Changing a minibinder against TrbC

The target is TrbC, a type-F conjugative transfer system pilin assembly protein from Alphaproteobacteria.

Target sequence: MAKTQLLCRMTLLFSLMLAAPAVQAEEDTDAWMQRMLEKTTKQAAPSLETKAKPSLLSFVSFSMPDDSLKAILEQTARAGGVTVLRGLVENSFKETALRVGTLAREHGPGFSVDPRLFTEHSVTTVPAFVVVGAESVDKISGNMSLAAALETIAREGDNKSIAQGLLGRLRGAP

Starting minibinder: GIKIYEGEITVKEGSTTLTITYRLVFDTDDESIGELRLPANVENPDAKNLWEMYKKAVDKASKELKKILKKIRKEL

Co-folded model of the target and the binder:
């Protein structure tokens, strides 16, 4: 008699715990952040900080070979540009920052995840390199080094002197 | 509108100082993140445990970003 009632009560409590809100918890913060990053925005950050915009944007993705990604991360940082990532590793800011740090060690290179920059510059393939001037923008994409891209812009682009300055920083000249 | 959140994390070991900053730009009109940045700067980069310093700084920055994101999410 008493054993049977105790068994029923324990079963009920266990079932209630299994149906607890913890199983139905809110969307993970990292997953929510990733969804927000994937949205296209109408707002152009350049309208607020055009003077503060970096002269060099290097667009990359973790789909690239590690050696290529490492080289661009390190060279872009050395030139004083910003590396723009297409997306996050494992939908995680932490894992992305750790992965970048593993690939490129010089000064713990920074990165940006900004889907509006990809859209603004019509970047559909990586790597792509964008040199931003006061009145014009040079874009070059393809399987090439940052140095090769900057040399091409320095010869044929609208922002030749900016590209020369970036090359100087990349190669260690003041 | 556009909301900007910034922070700075500093980790020091001996004479080496590693500083990372983060910047989160959120557009409440589109409910989207427009920029997420993690620039880093290292003073006296001779420390042999730079990787451990970087991991520590990233862990703290990640926790601060999660707090900000949870706050934004609740305000929506």
């Amino acid at each position: 008699m008493a054993k049977t009632q105790l068994l029923c009560r324990m079963t009920l409590l266990f079932s209630l715990m299994l149906a607890a809100p913890a199983v139905q918890a809110e969307e993970d913060t990292d997953a929510w952040m990733q969804r927000m990053l994937e949205k296209t925005t109408k707002q152009a950050a350049p309208s607020l900080e055009t003077k503060a915009k970096p002269s060099l944007l290097s667009f990359v993705s973790f789909s690239m070979p590690d050696d290529s990604l490492k080289a661009i991360l390190e060279q872009t940082a050395r030139a004083g540009g910003v590396t723009v990532l297409r997306g996050l590793v494992e939908n995680s800011f932490k894992e992305t920052a750790l992965r970048v740090g593993t690939l490129a060690r010089e000064h713990g290179p920074g990165f940006s995840v900004d889907p509006r920059l990809f859209t603004e510059h019509s970047v559909t393939t990586v790597p792509a390199f964008v040199v931003v001037g006061a009145e014009s923008v040079d874009k070059i994409s393809g399987n090439m080094s940052l140095a090769a891209a900057l040399e091409t812009i320095a010869r044929e682009g609208d922002n030749k002197s900016i590209a020369q300055g970036l090359l100087g920083r990349l190669r260690g000249a003041p | 509108g556009i909301k900007i959140y910034e922070g700075e994390i500093t980790v020091k070991e001996g004479s080496t100082t590693l500083t990372i900053t983060y910047r989160l730009v959120f557009d409440t009109d589109d409910e989207s993140i427009g920029e997420l940045r993690l620039p880093a700067n290292v003073e006296n980069p001779d420390a042999k445990n730079l990787w451990e310093m970087y991991k520590k700084a990233v862990d703290k920055a990640s926790k601060e970003l999660k707090k900000i994101l949870k706050k934004i999410r609740k305000e929506l």

Nothing here was measured: the structures and all effects on binding are computed predictions.

The first mutant combines E31D and R73A. The binder's E31 hydrogen bonds through its backbone to the target's K39, while R73, on the binder's helix, rests against the target's W32 and holds E27 by a salt bridge and a hydrogen bond to its backbone. The pair is predicted to be very harmful. D31 keeps its bond, but A73 retains only the W32 contact. Losing the hold on E27 is the likelier cause, though this mutant cannot separate the changes.

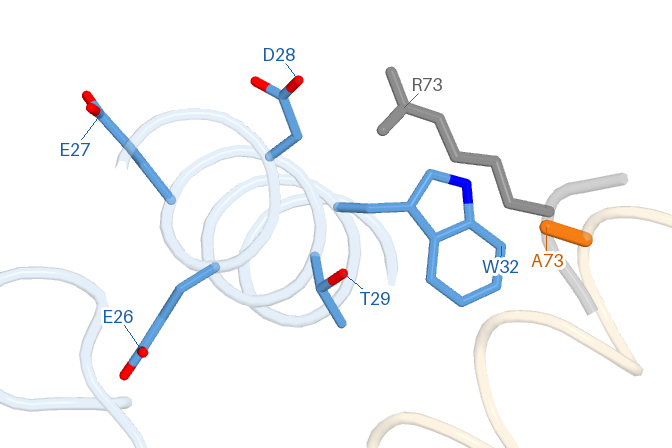
R73A beside the target's E27 and W32, with the old side chain gray, the new one orange and target residues blue. In every panel, a dashed line is a polar contact in that particular model; only those that persist from model to model count as bonds in the text.

K70G removes a helix lysine that only grazes the target's T29. Predicted affinity decreases. Glycine makes no lasting contact, and the binder's S62 comes away from the target's K94. With so little contact to lose at position 70, the cost may come from glycine's tendency to loosen helices.

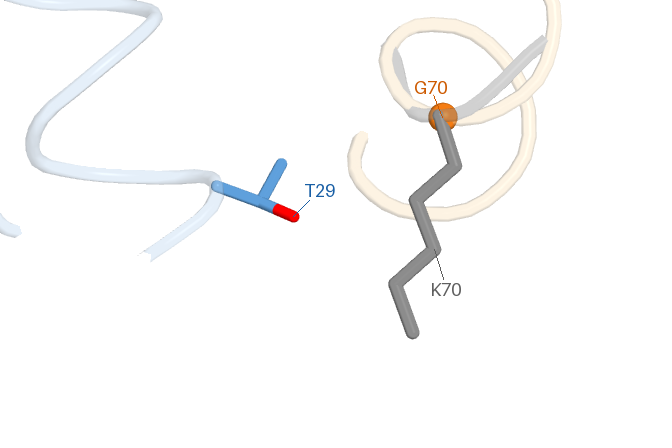
K70G near the target's T29.

Next come I2L and F26Y, both on binder strands. I2 has no stable contact, whereas F26 lies against the target's W32 and M36. Together they are computed to be unfavorable. L2 brushes the target's R116, Y26 hardly reaches W32, and the binder's R73 loses its salt bridge. The added hydroxyl may sit poorly in this greasy patch, but either change could be responsible.

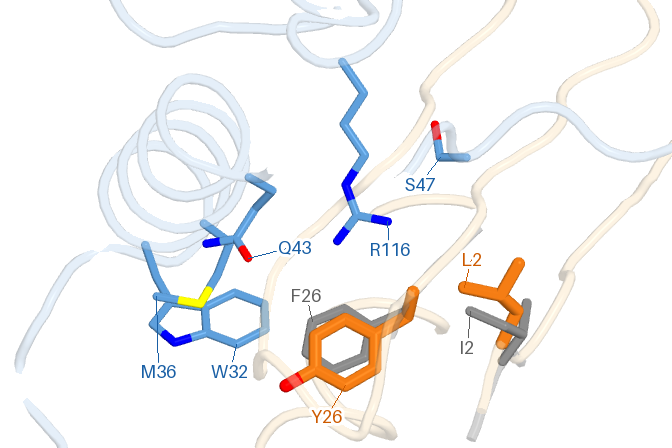
I2L and F26Y with the target's W32, M36 and R116.

V58Y enlarges a helix residue nestled against the target's K94, A97 and L98. It is predicted to impair binding severely. The tyrosine keeps A97 and reaches the target's F111 and the backbone of P109, but leaves K94 and L98. The ring is probably too large for the space valine fills.

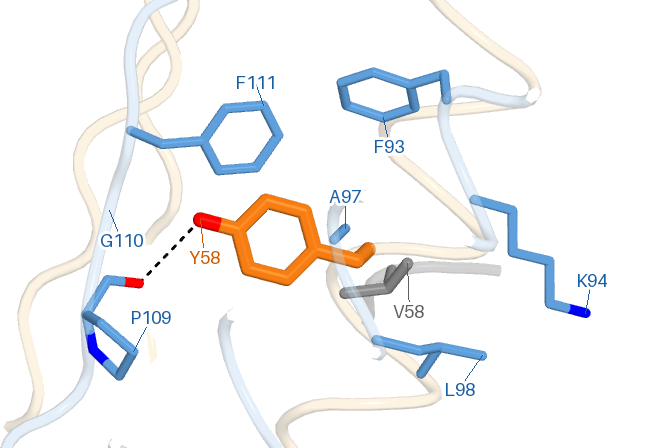
V58Y among the target's K94, A97, L98, P109 and F111.

Another mutant pairs D30S with E35M. The binder's D30, in a loop, barely meets the target's K39, and its E35, on a strand, sits near the target's D114, another negative charge. Predicted affinity increases, and this becomes the running best. S30 forms a backbone hydrogen bond with the target's Q43, and M35 lightly touches S112 and V113. The binder's E6 also gains a salt bridge to the target's K51, though backbone bonds at binder positions 31 and 33 are lost. Relief of charge repulsion is a plausible reason, but neither change is tested alone.

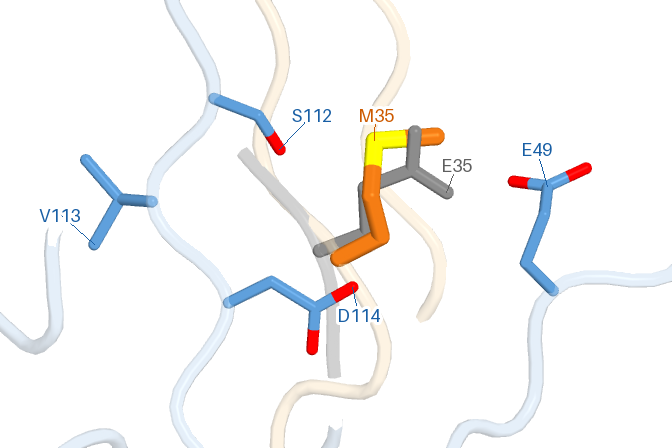
E35M beside the target's S112, V113 and D114.

On that background, G34L adds bulk to a strand glycine that skims the target's D114 and R116. The change is predicted to be damaging. Leucine settles against the target's A45 and R116, but the binder shifts and S30 loses its bond to Q43. There may be no room for a large side chain in the original orientation.

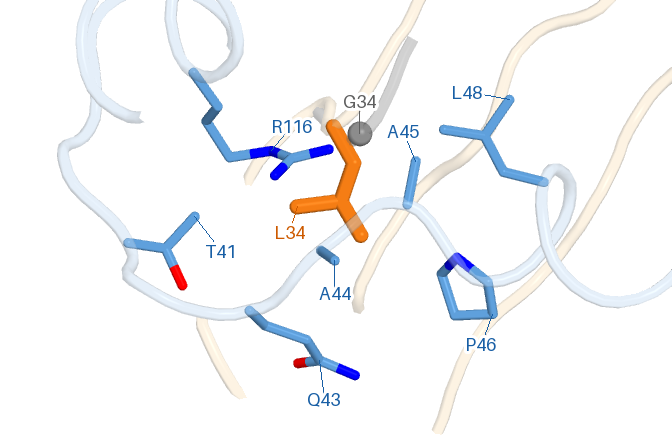
G34L with the target's A45 and R116.

E6K reverses the charge of the strand residue paired with the target's K51. It is predicted to be harmful. The new lysine finds no steady partner, and the binder's F26 leaves the target's W32. Bringing a positive charge near K51 is a likely source of the penalty.

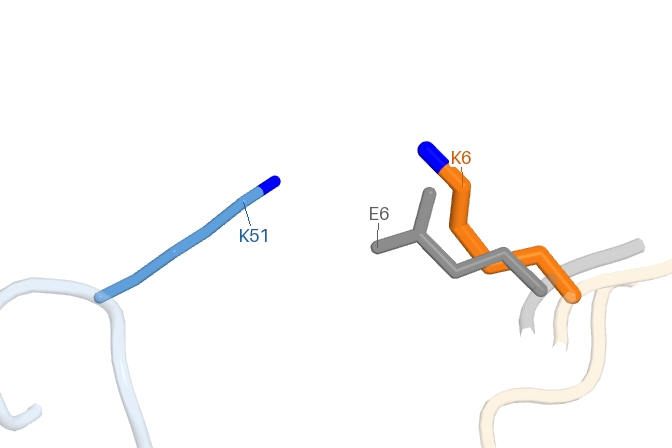
E6K and the target's K51.

S30P and R73T alter the loop serine bonded to the target's Q43 and the arginine holding the target's E27. This mutant is computed to be highly unfavorable. Proline leans on Q43 without the hydrogen bond, while threonine loses E27 and scarcely touches W32. The binder's K66 also loses its salt bridge to the target's D30. Suspicion again falls on position 73, although proline may contribute.

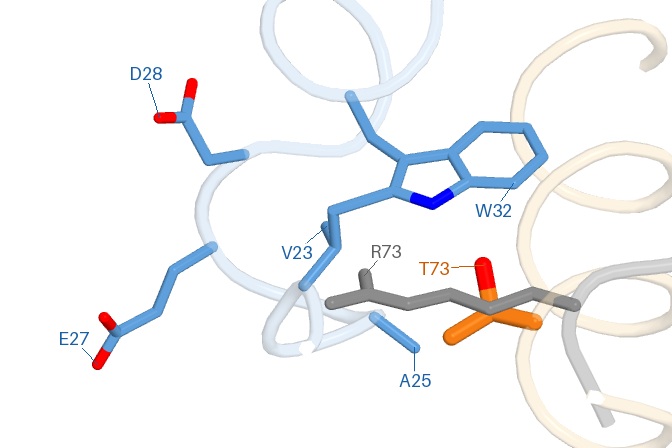
R73T with the target's E27 and W32.

R73L changes only that arginine, with its contacts to the target's E27 and W32. Predicted affinity decreases sharply. Leucine still lies against W32 but offers E27 neither a charge nor a hydrogen bond. Replacing the arginine is therefore costly by itself, and all three substitutions suggest that this acidic loop needs a long, positive partner.

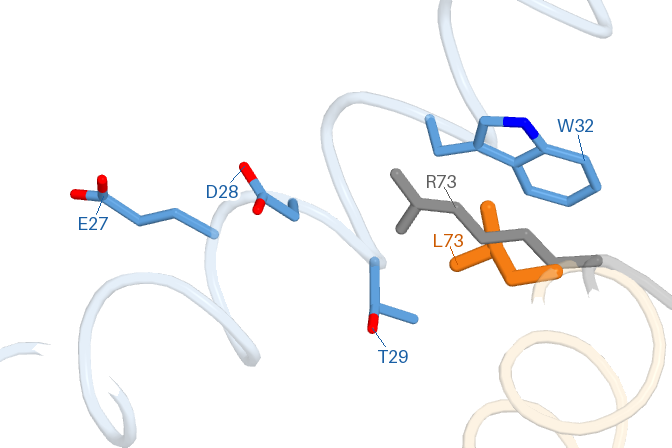
R73L with the target's E27 and W32.

L69D and I72L both sit on the helix. L69 is tucked against the target's T29, W32 and M33, and I72 just reaches W32. The combination is predicted to be very damaging. D69 hydrogen bonds to T29 but gives up M33, and although L72 gains contact with W32, the binder's K66 and R73 lose their salt bridges. A charge in a hydrophobic patch seems more likely to blame than the mild change at 72.

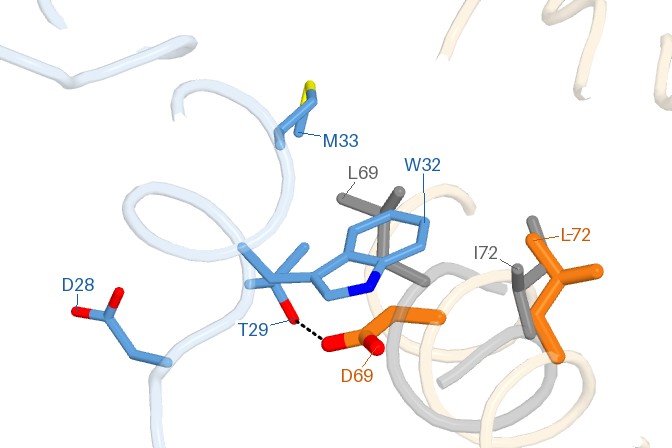
L69D and I72L against the target's T29, W32 and M33.

P39K replaces a binder strand proline in faint contact with the target's P109 and G110. It is predicted to improve binding and joins D30S and E35M in the running best. Lysine touches those residues just as lightly, so its own contacts do not explain the gain. Elsewhere, the binder's I4 and V25 meet the target's T50 and L48, while F26 leaves W32. Removing proline, which suits strands poorly, may let the binder settle better.

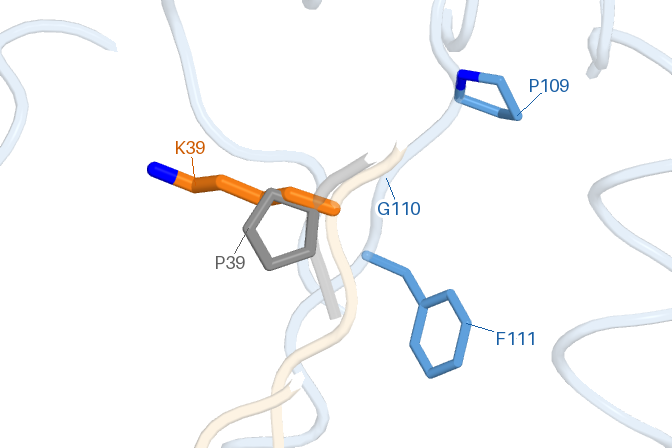
P39K beside the target's P109 and G110.

V42I lengthens a strand residue that grazes the target's R105. The change is predicted to be harmless, with no clear gain, and is not kept. Isoleucine reaches the target's E106, while the binder's I4 loses T50, perhaps an even trade.

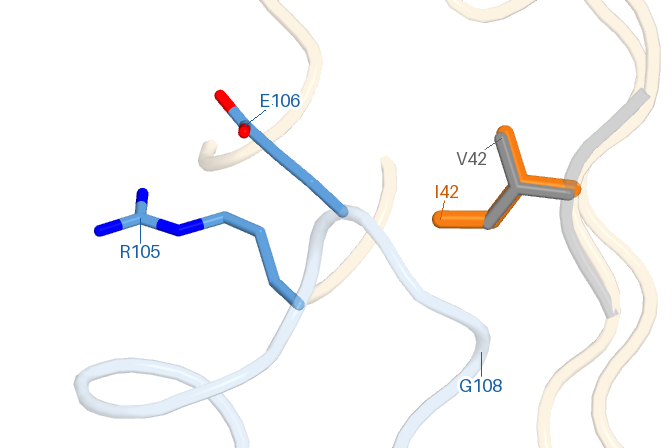
V42I near the target's R105 and E106.

V42T makes the same valine, at the edge of the target's R105, more polar. Predicted affinity is essentially unchanged, so valine stays. Threonine has no persistent contact, and the binder's L50 leaves the target's R105 and E106. Position 42 appears to contribute little.

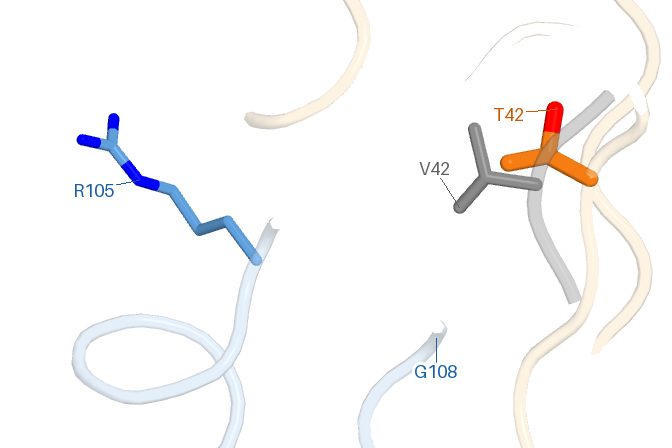
V42T near the target's R105.

L76I changes the binder's terminal residue, which rests on the target's W32. It is predicted to be tolerated without benefit and is set aside. Isoleucine touches W32 more lightly, suggesting that close packing at this tip is dispensable.

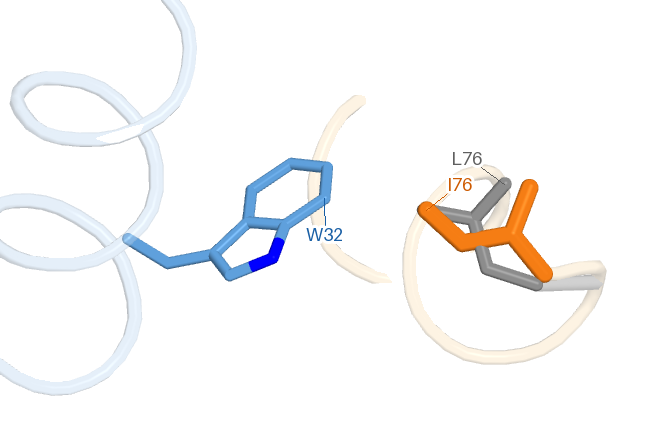
L76I and the target's W32.

K39R replaces the binder's new lysine, which skims the target's P109 and G110. The effect is computed to be neutral, and lysine remains. Arginine adds only a glancing contact with the target's V82. This fits the idea that removing proline mattered, though both replacements are positive, so charge could also play a part.

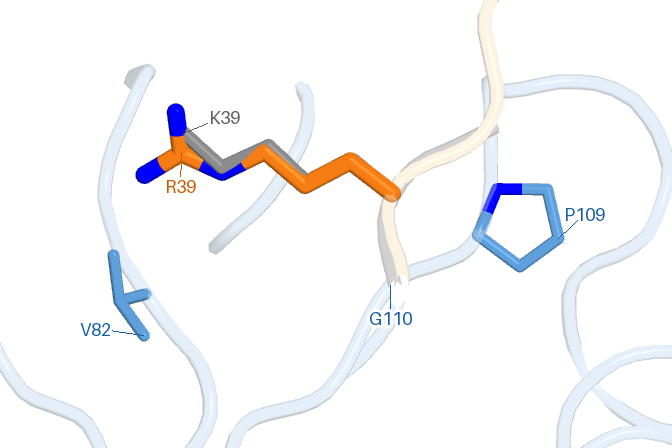
K39R with the target's V82, P109 and G110.

E6D shortens the glutamate that forms a salt bridge with the target's K51. Predicted affinity holds about level, and the change is not adopted. Aspartate loses the bridge, and the binder's R23 loses a hydrogen bond to the target's T50. The bridge itself thus seems optional, and E6K probably suffered from its positive charge.

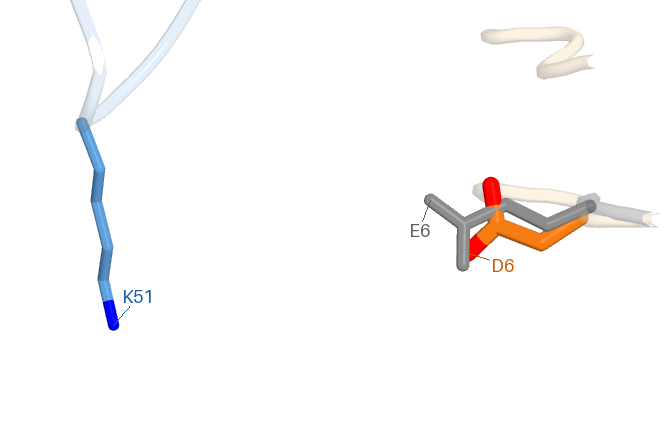
E6D and the target's K51.

The best design overall carries D30S, E35M and P39K. It is predicted to bind much better than the starting design, and its interface is modelled with confidence.

Final sequence: GIKIYEGEITVKEGSTTLTITYRLVFDTDSESIGMLRLKANVENPDAKNLWEMYKKAVDKASKELKKILKKIRKEL

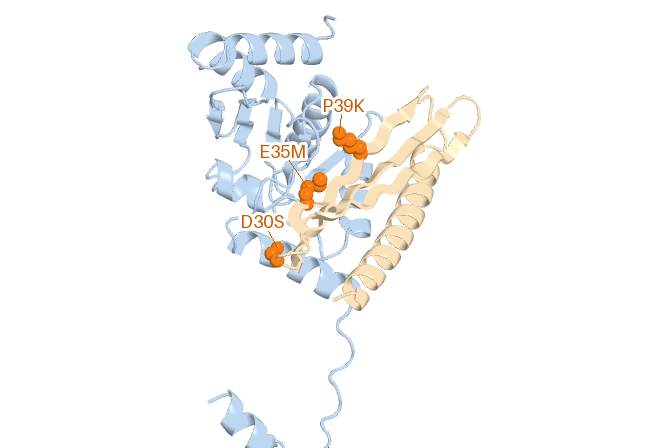
The final complex, with the target pale blue, the binder pale orange and the side chains that differ from the start as orange spheres.

The predictions favor a binder that offers TrbC both a strand and a helix. On the strand, hydrophobic I33, L36 and L38 pair their backbones with the target's M36, V113 and F111, and their side chains cover its M33, L37 and F93. On the helix, aromatic W51 and Y54 lie along the target's A97 to R105, while D59 and K66 complement its K94 and D30. None of these binder residues was varied, so their roles rest on the modelled structure.

Among the positions tested, the clearest predicted preferences are for arginine at 73, facing the target's E27, and a compact hydrophobic residue at 58. Less certainly, the models favor hydrophobic residues at 26 and 69 near the target's W32, and neutral ones at 30 and 35. They disfavor bulk at 34, proline at 39, glycine at 70 and a positive charge at 6, while positions 42 and 76 tolerate the modest changes tried.